# Mutational analysis of a nanobody designed against Cas2

The target is the CRISPR-associated endoribonuclease Cas2 from Alphaproteobacteria.

Target sequence: MAYFVVSYDLQDEKDYPELWEEMDRLKAVKCLLSMYLVELNSTAKDVREHLSSYIDQDDRLMVIEFSKKPSYQKALAGTNNWVNPRFN

Starting nanobody, numbered sequentially along the chain: QVQLQESGGGLVQAGGSLRLSCAASGTTSSIIAMGWYRQAPGKEREFVATIGISGFTYYADSVKGRFTISRDNAKNTVYLQMNSLKPEDTAVYYCAVLIKRDRIRRYWGQGTQVTVSS

Backbone model:
């Protein structure tokens, strides 16, 4: 299992309901307005390729694998519940 | 019109194996993901496994290590190899495909019954 940061720039006037449903199904947590954390048995390349199907070709997407506890302040609700069990 | 043909369900004893198949036809050039859901009597339909066009796979916790999803892109067919079956796996299994054109839409098969006897 590995941890990933997913960060994106999406078009403000478009809807992405299938992307949000997919992030929920993967049990990802939205930690900032354009950032999710997720635990998957995968690679950053495969995660990016998978998620790229859920956005348009002019949207921006970055996926970063990480292994150390993230440091954050005032992250969105649910972030502590995702981070604490994985890094205590 | 997308058409989904499921097969491979049946009755099996606990500890046994089954392989489900679902072939997609019609307008299939825009498939971005294929997968399996299941519904036991009196329960809501639940996610089982998915596979994306890039080969990305994801499994429900209840089936990890026992089920393997795969696809044959040339045939637009998804498979679910189900090993170490338990009575709790008894359900109607539904094939699902996601198709992206201007928007993403999900299409469902009619379902195939899997019954695992104790």
């Amino acid at each position: 299992m590995a941890y990933f940061v997913v960060s994106y720039d999406l078009q403000d006037e478009k809807d992405y309901p299938e992307l949000w449903e997919e992030m929920d199904r993967l049990k990802a947590v939205k930690c900032l307005l354009s950032m999710y954390l997720v635990e998957l048995n995968s690679t950053a390349k495969d995660v990016r390729e998978h998620l790229s199907s859920y956005i348009d070709q002019d949207d921006r997407l970055m996926v970063i694998e990480f292994s150390k506890k993230p440091s954050y302040q005032k992250a969105l609700a649910g972030t502590n519940n995702w981070v604490n069990p994985r890094f205590n | 019109q997308v058409q989904l043909q499921e097969s491979g369900g049946g009755l099996v004893q606990a500890g046994g194996s089954l392989r489900l198949s679902c072939a997609a036809s019609g307008t299939t050039s825009s498939i971005i993901a294929m997968g399996w859901y299941r519904q036991a009597p009196g329960k809501e339909r639940e996610f089982v496994a998915t596979i994306g066009i890039s080969g990305f796979t994801y499994y429900a916790d209840s089936v990890k290590g026992r089920f393997t999803i795969s696809r044959d892109n040339a045939k637009n067919t998804v498979y679910l190899q189900m090993n170490s079956l338990k009575p709790e796996d008894t359900a109607v299994y539904y094939c699902a495909v996601l198709i992206k054109r201007d928007r993403i839409r999900r299409y469902w098969g009619q379902g195939t019954q899997v019954t695992v006897s104790s």

None of these nanobodies has been made or assayed; all structures and binding effects are computed predictions.

## Phenylalanine 56 to leucine

With phenylalanine 56 in CDR2 mutated to leucine, the nanobody is predicted to bind more weakly than the starting design, which remains the incumbent, or best design so far. Phe56 rests against the target's Leu26, Leu40 and His50, whereas the leucine variant cannot be placed reliably. Leucine is also hydrophobic, so this patch probably needs the reach or flat face of the ring.

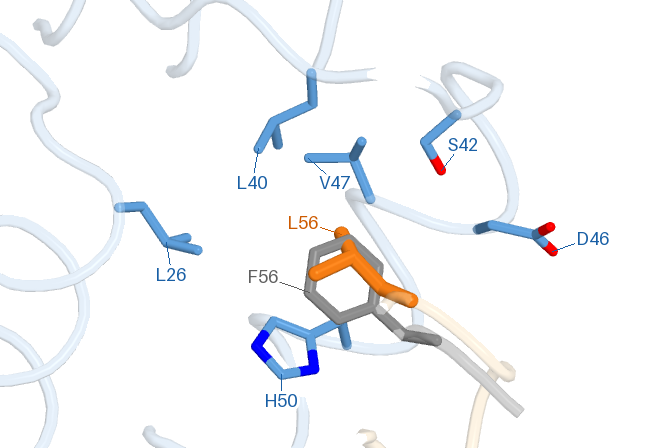
Phenylalanine 56 to leucine, with the old side chain in gray, the new one in orange, and target residues including Leu26, Leu40 and His50 in blue. The close-ups each come from a single predicted structure, whose polar contacts are dashed; the discussion ignores those that don't recur across predictions.

## Lysine 100 to isoleucine

Mutating lysine 100 to isoleucine in CDR3 sharply reduces predicted binding. In the incumbent, Lys100 donates hydrogen bonds to the target backbone at Ser53 and Ile55. The short, branched isoleucine side chain has no donor, which may explain why the variant has no dependable binding mode.

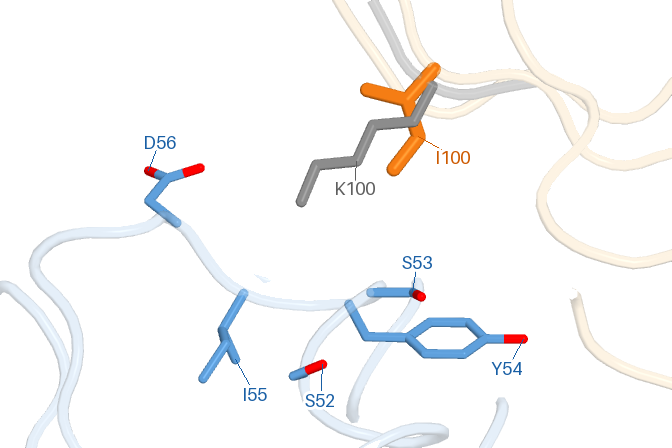
Lysine 100 to isoleucine, overlaid on the earlier pose near target Ser53, Ile55 and Asp56.

## Serine 54 to glycine, tyrosine 58 to phenylalanine, lysine 100 to arginine and arginine 106 to proline

This variant, altered in both CDR2 and CDR3, scores far below the incumbent. Its placement is uncertain, so only the old contacts can be described. Ser54 grazes the target's Asp46, Glu49 and His50, and Tyr58 lies against its Arg25, Leu26 and Leu40. Lys100 bonds to the target backbone, and Arg106 forms a salt bridge with target Glu21. Glycine and proline could both disturb loop shape, but no single mutation can be blamed.

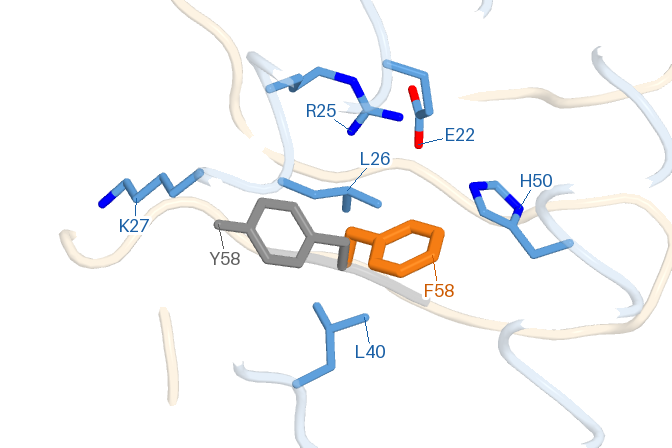
Tyrosine 58 to phenylalanine, overlaid on the earlier pose beside target Arg25, Leu26 and Leu40.

## Alanine 33 to proline, threonine 50 to proline, phenylalanine 56 to tyrosine and isoleucine 104 to glutamate

The modelled interaction gets much weaker with these mutations, which span all three CDRs, and no credible complex emerges. In the incumbent, Ala33 brushes target Tyr54, Thr50 meets target Arg25, Phe56 covers the leucine patch, and Ile104 rests on target Glu18 and Tyr54. The prolines may strain the backbone, tyrosine brings a hydroxyl to a largely nonpolar site, and the new glutamate may repel Glu18. These possibilities cannot be separated here.

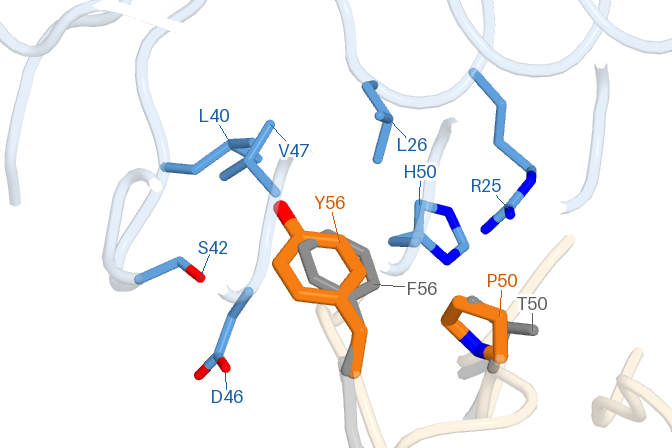
Phenylalanine 56 to tyrosine and threonine 50 to proline, overlaid on the earlier pose near target Arg25, Leu26, Leu40 and His50.

## Tyrosine 58 to phenylalanine

On its own, tyrosine 58 to phenylalanine in CDR2 reduces predicted binding, leaving the starting design as the incumbent. Either ring sits against the target's Arg25, Leu26 and Leu40. Only the hydroxyl is removed, and the contacts do not explain why it matters.

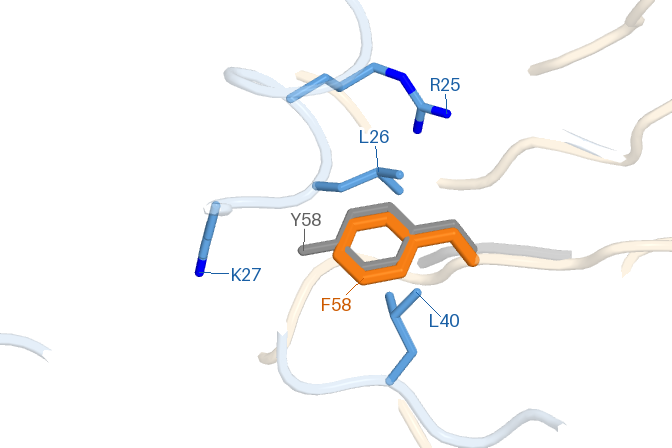
Tyrosine 58 to phenylalanine, with target Arg25, Leu26, Lys27 and Leu40.

## Isoleucine 32 to glycine

With isoleucine 32 in CDR1 mutated to glycine, the nanobody is predicted to bind more tightly and becomes the incumbent. Ile32 lies against the target's Ser53 and Tyr54, while Gly32 only skims Ser53, and the nanobody shifts. Its Ala33 now nestles against target Ser53 with a hydrogen bond between their backbones, and its Ser30 hydrogen-bonds to target Gln57.

The shift separates the nanobody's Thr50, Tyr58 and Asp61 from the target's Arg25, Leu40 and Lys27, respectively. Removing the side chain plausibly lets the CDR1 backbone approach closely enough to outweigh those losses.

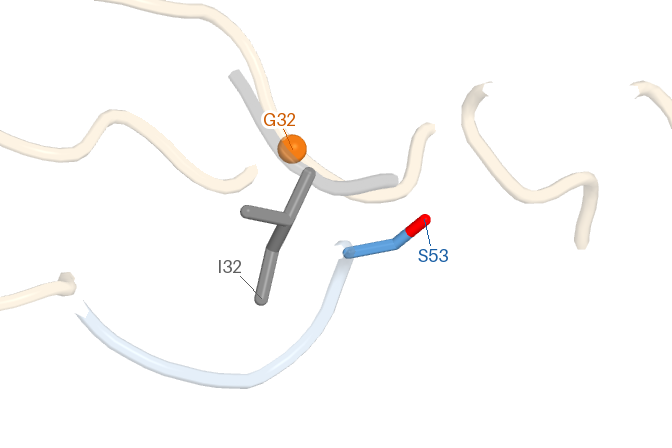
Isoleucine 32 to glycine beside target Ser53, with the old binder overlaid on the new pose.

## Glycine 32 to isoleucine, serine 54 to threonine, lysine 100 to arginine and isoleucine 104 to histidine

Together, these mutations score above the glycine-bearing incumbent, and all are carried forward. The pose moves again. Restored Ile32 rests on target Ser53 and Tyr54. In CDR2, Ser54 had leaned on target Glu49, whereas Thr54 makes only glancing contact with the target's Glu49, His50 and Ser53.

In CDR3, Lys100 had hydrogen-bonded to the target backbone at Ser52 and Ile55. Arg100 bonds to that backbone at Tyr54 and Ile55, lies against the target's Glu18, Tyr54 and Ile55, and forms a salt bridge with its Asp56. His104 has no persistent contact, giving up Ile104's packing against target Tyr16, Tyr54, Ile55 and Asp56 and its backbone hydrogen bond to Asp56.

Elsewhere, the recently gained contacts of the nanobody's Ser30 and Ala33 disappear. Tyr58 regains target Leu40, Asp61 again pairs with target Lys27, and Arg105 meets target Pro17. The broad, charged guanidinium group of Arg100 is a plausible contributor to the gain, but this variant does not isolate it.

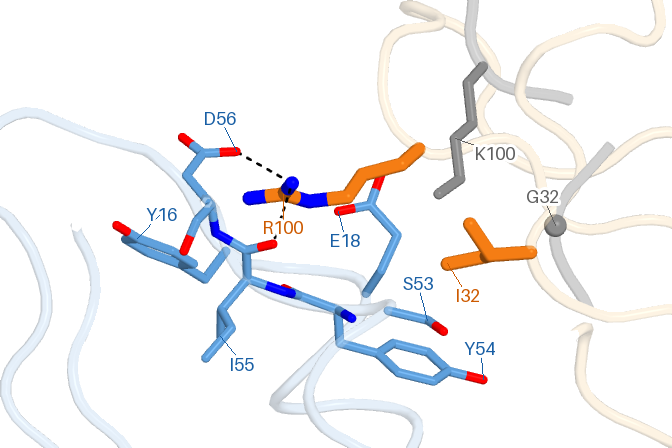
Lysine 100 to arginine and glycine 32 to isoleucine near target Glu18, Ser53, Tyr54, Ile55 and Asp56, with the old binder overlaid on the new pose.

## Leucine 98 to isoleucine

Predicted binding is greatly reduced by mutating leucine 98 to isoleucine in CDR3. Leu98 fits against the target's Glu18 and Tyr54, while the variant has no well-defined position on the target. The two side chains are isomers, which suggests that branching next to the backbone spoils either the local fit or the loop conformation.

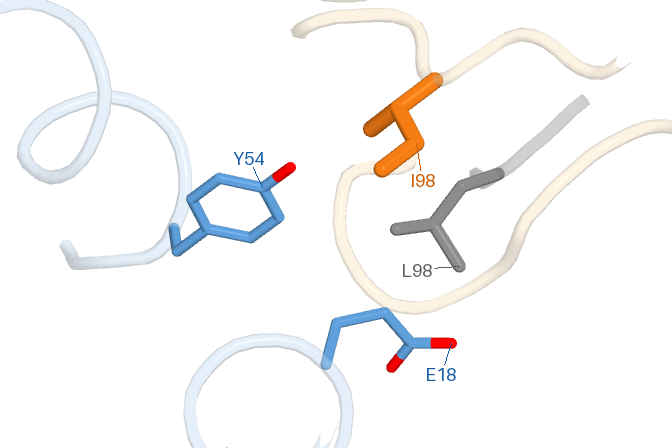
Leucine 98 to isoleucine, with target Glu18 and Tyr54.

## Arginine 100 to threonine

Changing arginine 100 to threonine in CDR3 makes the modelled interaction much weaker. Arg100 ties the loop to the target's Glu18, Tyr54, Ile55 and Asp56, and with threonine the complex cannot be modelled with confidence. Threonine can form hydrogen bonds, but it is uncharged and probably too short to reach the same partners.

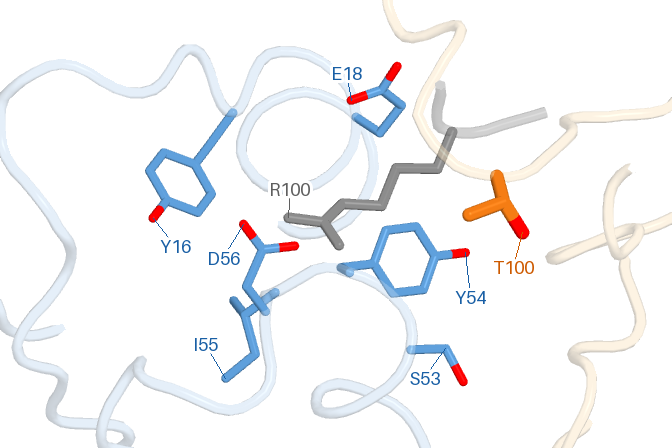
Arginine 100 to threonine, overlaid on the earlier pose near target Glu18, Tyr54, Ile55 and Asp56.

## Arginine 106 to glycine

Mutating arginine 106 to glycine in CDR3 improves predicted binding, and this variant becomes the incumbent. The salt bridge from Arg106 to target Glu21 is lost, Gly106 makes no lasting contact, and the nanobody's Arg101 comes near the similarly charged target Lys14. These changes do not account for the gain. One possibility is that glycine relaxes the loop at little cost, since neighbouring Arg105 pairs with Glu21 in the resulting design.

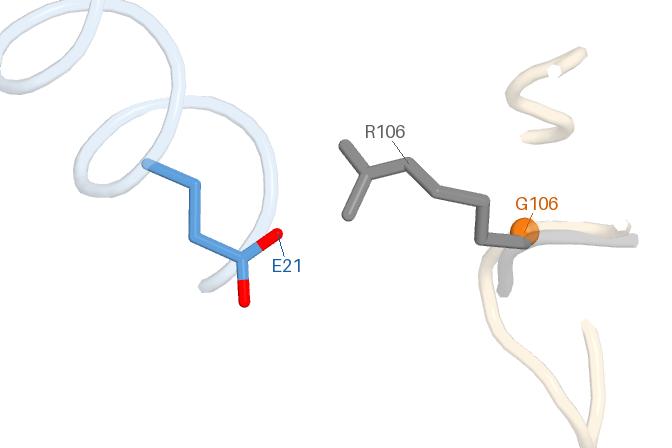
Arginine 106 to glycine, with target Glu21.

## Arginine 100 to lysine

Reverting arginine 100 to lysine gives a variant that scores far below the incumbent. Lysine keeps the salt bridge to target Asp56 and hydrogen-bonds to the target backbone at Ser53 and Ile55. However, it lacks arginine's packing against target Glu18, Tyr54 and Ile55, and the nanobody's Arg101 loses its hydrogen bond to the backbone of target Asp15. Positive charge alone thus appears insufficient; the length and flat head of arginine probably matter too.

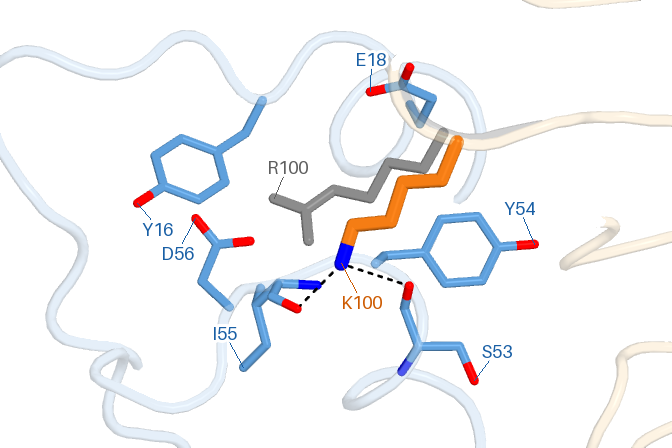
Arginine 100 to lysine, with target Glu18, Ser53, Tyr54, Ile55 and Asp56.

## Threonine 50 to histidine

The variant carrying threonine 50 to histidine in CDR2 is predicted to bind more weakly. His50 preserves threonine's contact with target Arg25 and adds a hydrogen bond to target Tyr54, so the contacts offer no explanation. Accommodating a larger polar side chain may cost more than the new bond returns.

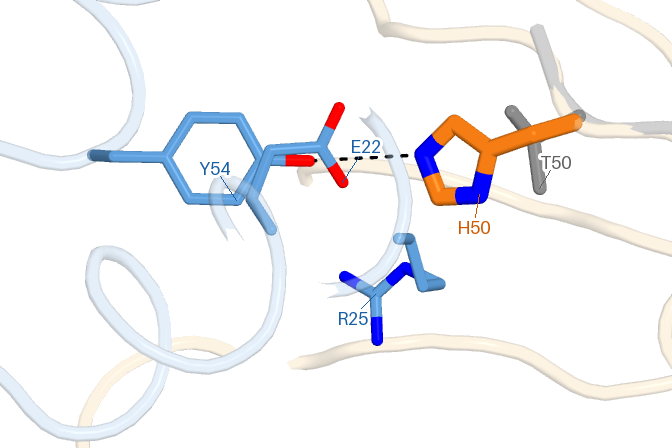
Threonine 50 to histidine, with target Glu22, Arg25 and Tyr54.

## Phenylalanine 56 to tryptophan

Phenylalanine 56 to tryptophan in CDR2 greatly weakens the modelled interaction. The incumbent's phenyl ring sits on target Leu26, Leu40 and His50, but no reliable arrangement is found with the bulkier indole. Since the smaller leucine also reduces predicted binding, this patch seems to select for size and shape as well as hydrophobicity.

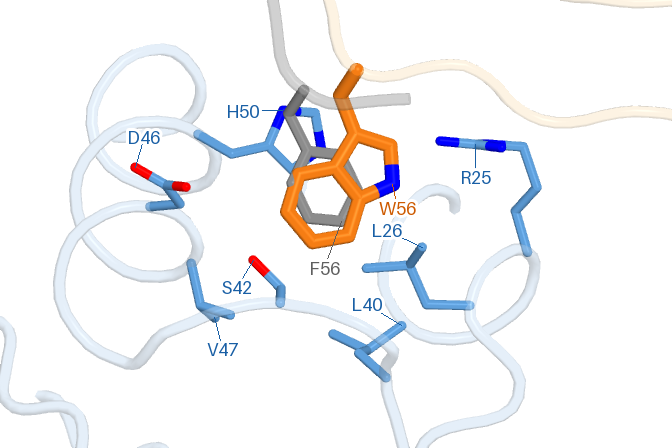
Phenylalanine 56 to tryptophan, with target residues including Leu26, Leu40 and His50.

## Threonine 50 to asparagine, isoleucine 53 to valine, tyrosine 58 to phenylalanine and arginine 100 to leucine

Predicted binding falls steeply with this set of CDR2 and CDR3 mutations, and the binding geometry becomes uncertain. In the incumbent, Thr50 contacts target Arg25, Ile53 lightly brushes target Ser53, and Tyr58 covers target Leu26 and Leu40. Leucine at position 100 can supply neither arginine's side-chain hydrogen bonds nor its salt bridge to target Asp56. The single mutations make positions 100 and 58 likely contributors, though their shares are unknown.

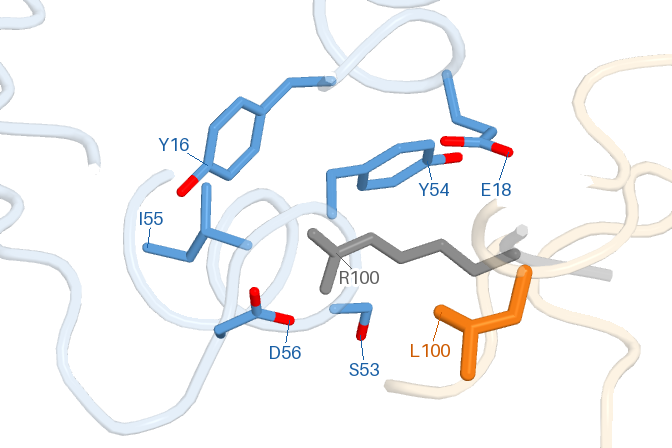
Arginine 100 to leucine, overlaid on the earlier pose near target Glu18, Tyr54, Ile55 and Asp56.

## Threonine 54 to isoleucine, phenylalanine 56 to methionine, tyrosine 58 to phenylalanine and arginine 105 to leucine

This combination is predicted to bind much more weakly than the incumbent and yields no trustworthy pose. Thr54 is marginal to the interface, but Phe56 and Tyr58 together cover the target's Leu26 and Leu40. Arg105 rests on target Pro17 and forms a salt bridge with target Glu21, which leucine cannot do. Altering both CDR2 rings while removing that CDR3 charge may weaken separate parts of the interface at once.

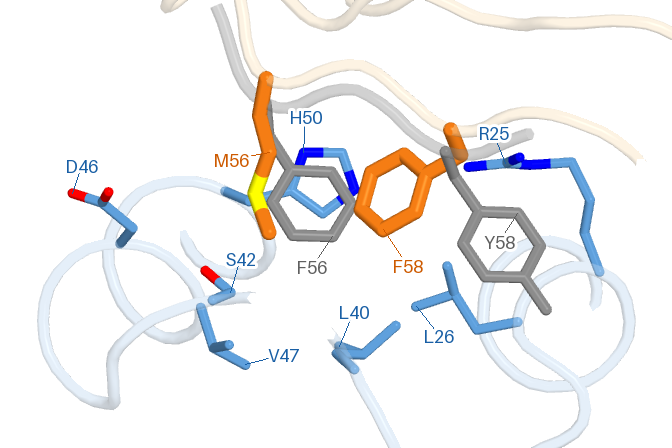
Phenylalanine 56 to methionine and tyrosine 58 to phenylalanine, with target Arg25, Leu26, Leu40 and His50.

## Threonine 50 to glutamate

The modelled interaction gets weaker when threonine 50 is mutated to glutamate. Where threonine simply rests against target Arg25, Glu50 forms a salt bridge with it, but also approaches the negatively charged target Glu22. Repulsion may offset the new attraction. Taken with the histidine variant, this suggests that a small, neutral side chain suits the position.

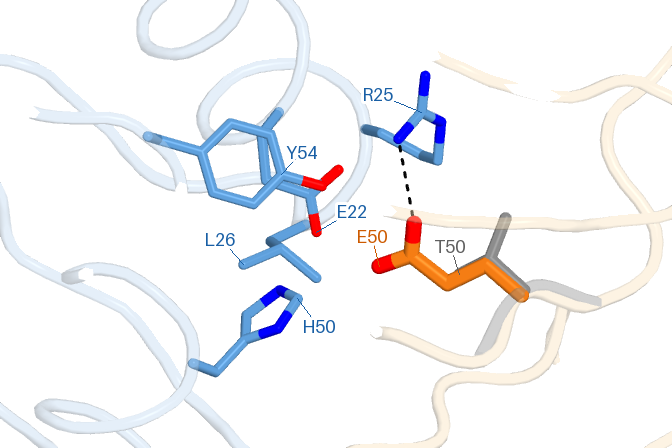
Threonine 50 to glutamate, with target residues including Glu22 and Arg25.

## Isoleucine 32 to phenylalanine

With isoleucine 32 in CDR1 mutated to phenylalanine, the nanobody scores far below the incumbent. Ile32 fits against target Ser53 and Tyr54, whereas the variant cannot be confidently positioned. Glycine and isoleucine are each accommodated, in different poses, so the likely difficulty is a lack of room for the ring.

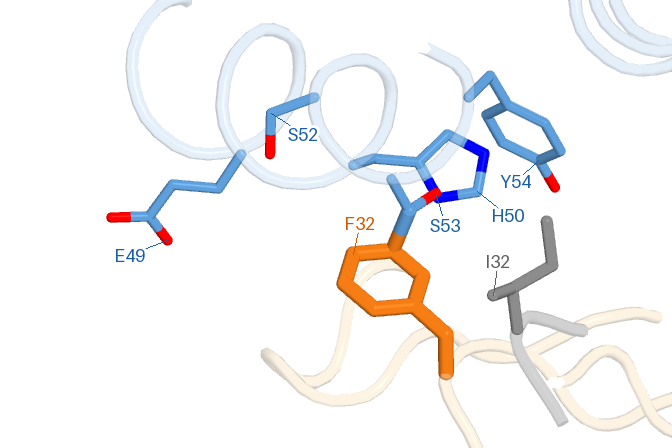
Isoleucine 32 to phenylalanine, with target residues including Ser53 and Tyr54.

## The final design and what the predictions favor

The best design is the incumbent established by arginine 106 to glycine. It also differs from the start by serine 54 to threonine, lysine 100 to arginine and isoleucine 104 to histidine. It is predicted to bind much more tightly than the starting nanobody, and its interface is modelled with confidence.

Final sequence: QVQLQESGGGLVQAGGSLRLSCAASGTTSSIIAMGWYRQAPGKEREFVATIGITGFTYYADSVKGRFTISRDNAKNTVYLQMNSLKPEDTAVYYCAVLIRRDRHRGYWGQGTQVTVSS

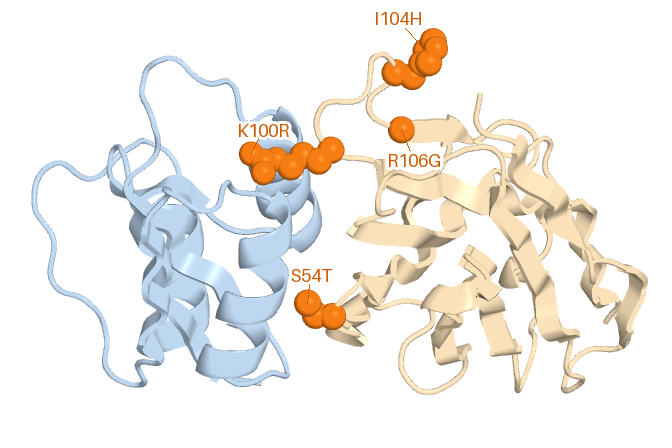
The final complex, with the target in pale blue, the nanobody in pale orange and the side chains that differ from the start as orange spheres.

The predictions favor arginine at nanobody position 100, where it combines packing, hydrogen bonds to the target backbone at Tyr54 and Ile55, and a salt bridge with target Asp56. Around target Tyr54, they favor leucine at position 98 and, in this pose, isoleucine at 32. Over target Leu26 and Leu40, they favor phenylalanine at 56 and tyrosine at 58, with a small, neutral threonine at 50 beside target Arg25.

Other nanobody residues support the modelled interface, though none is varied alone. Framework Phe47 and Asp61 meet target Arg25 and Lys27, respectively. Arg101 engages target Asp15, Glu18 and Asp56, and Arg105 engages target Pro17 and Glu21. Position 106 appears to need no target contact, and glycine scores above arginine there.

The predictions argue against shortening or neutralizing Arg100, resizing Phe56, removing the hydroxyl of Tyr58, or placing isoleucine at 98 or phenylalanine at 32. They also disfavor larger polar side chains at position 50, even those that add a hydrogen bond or salt bridge.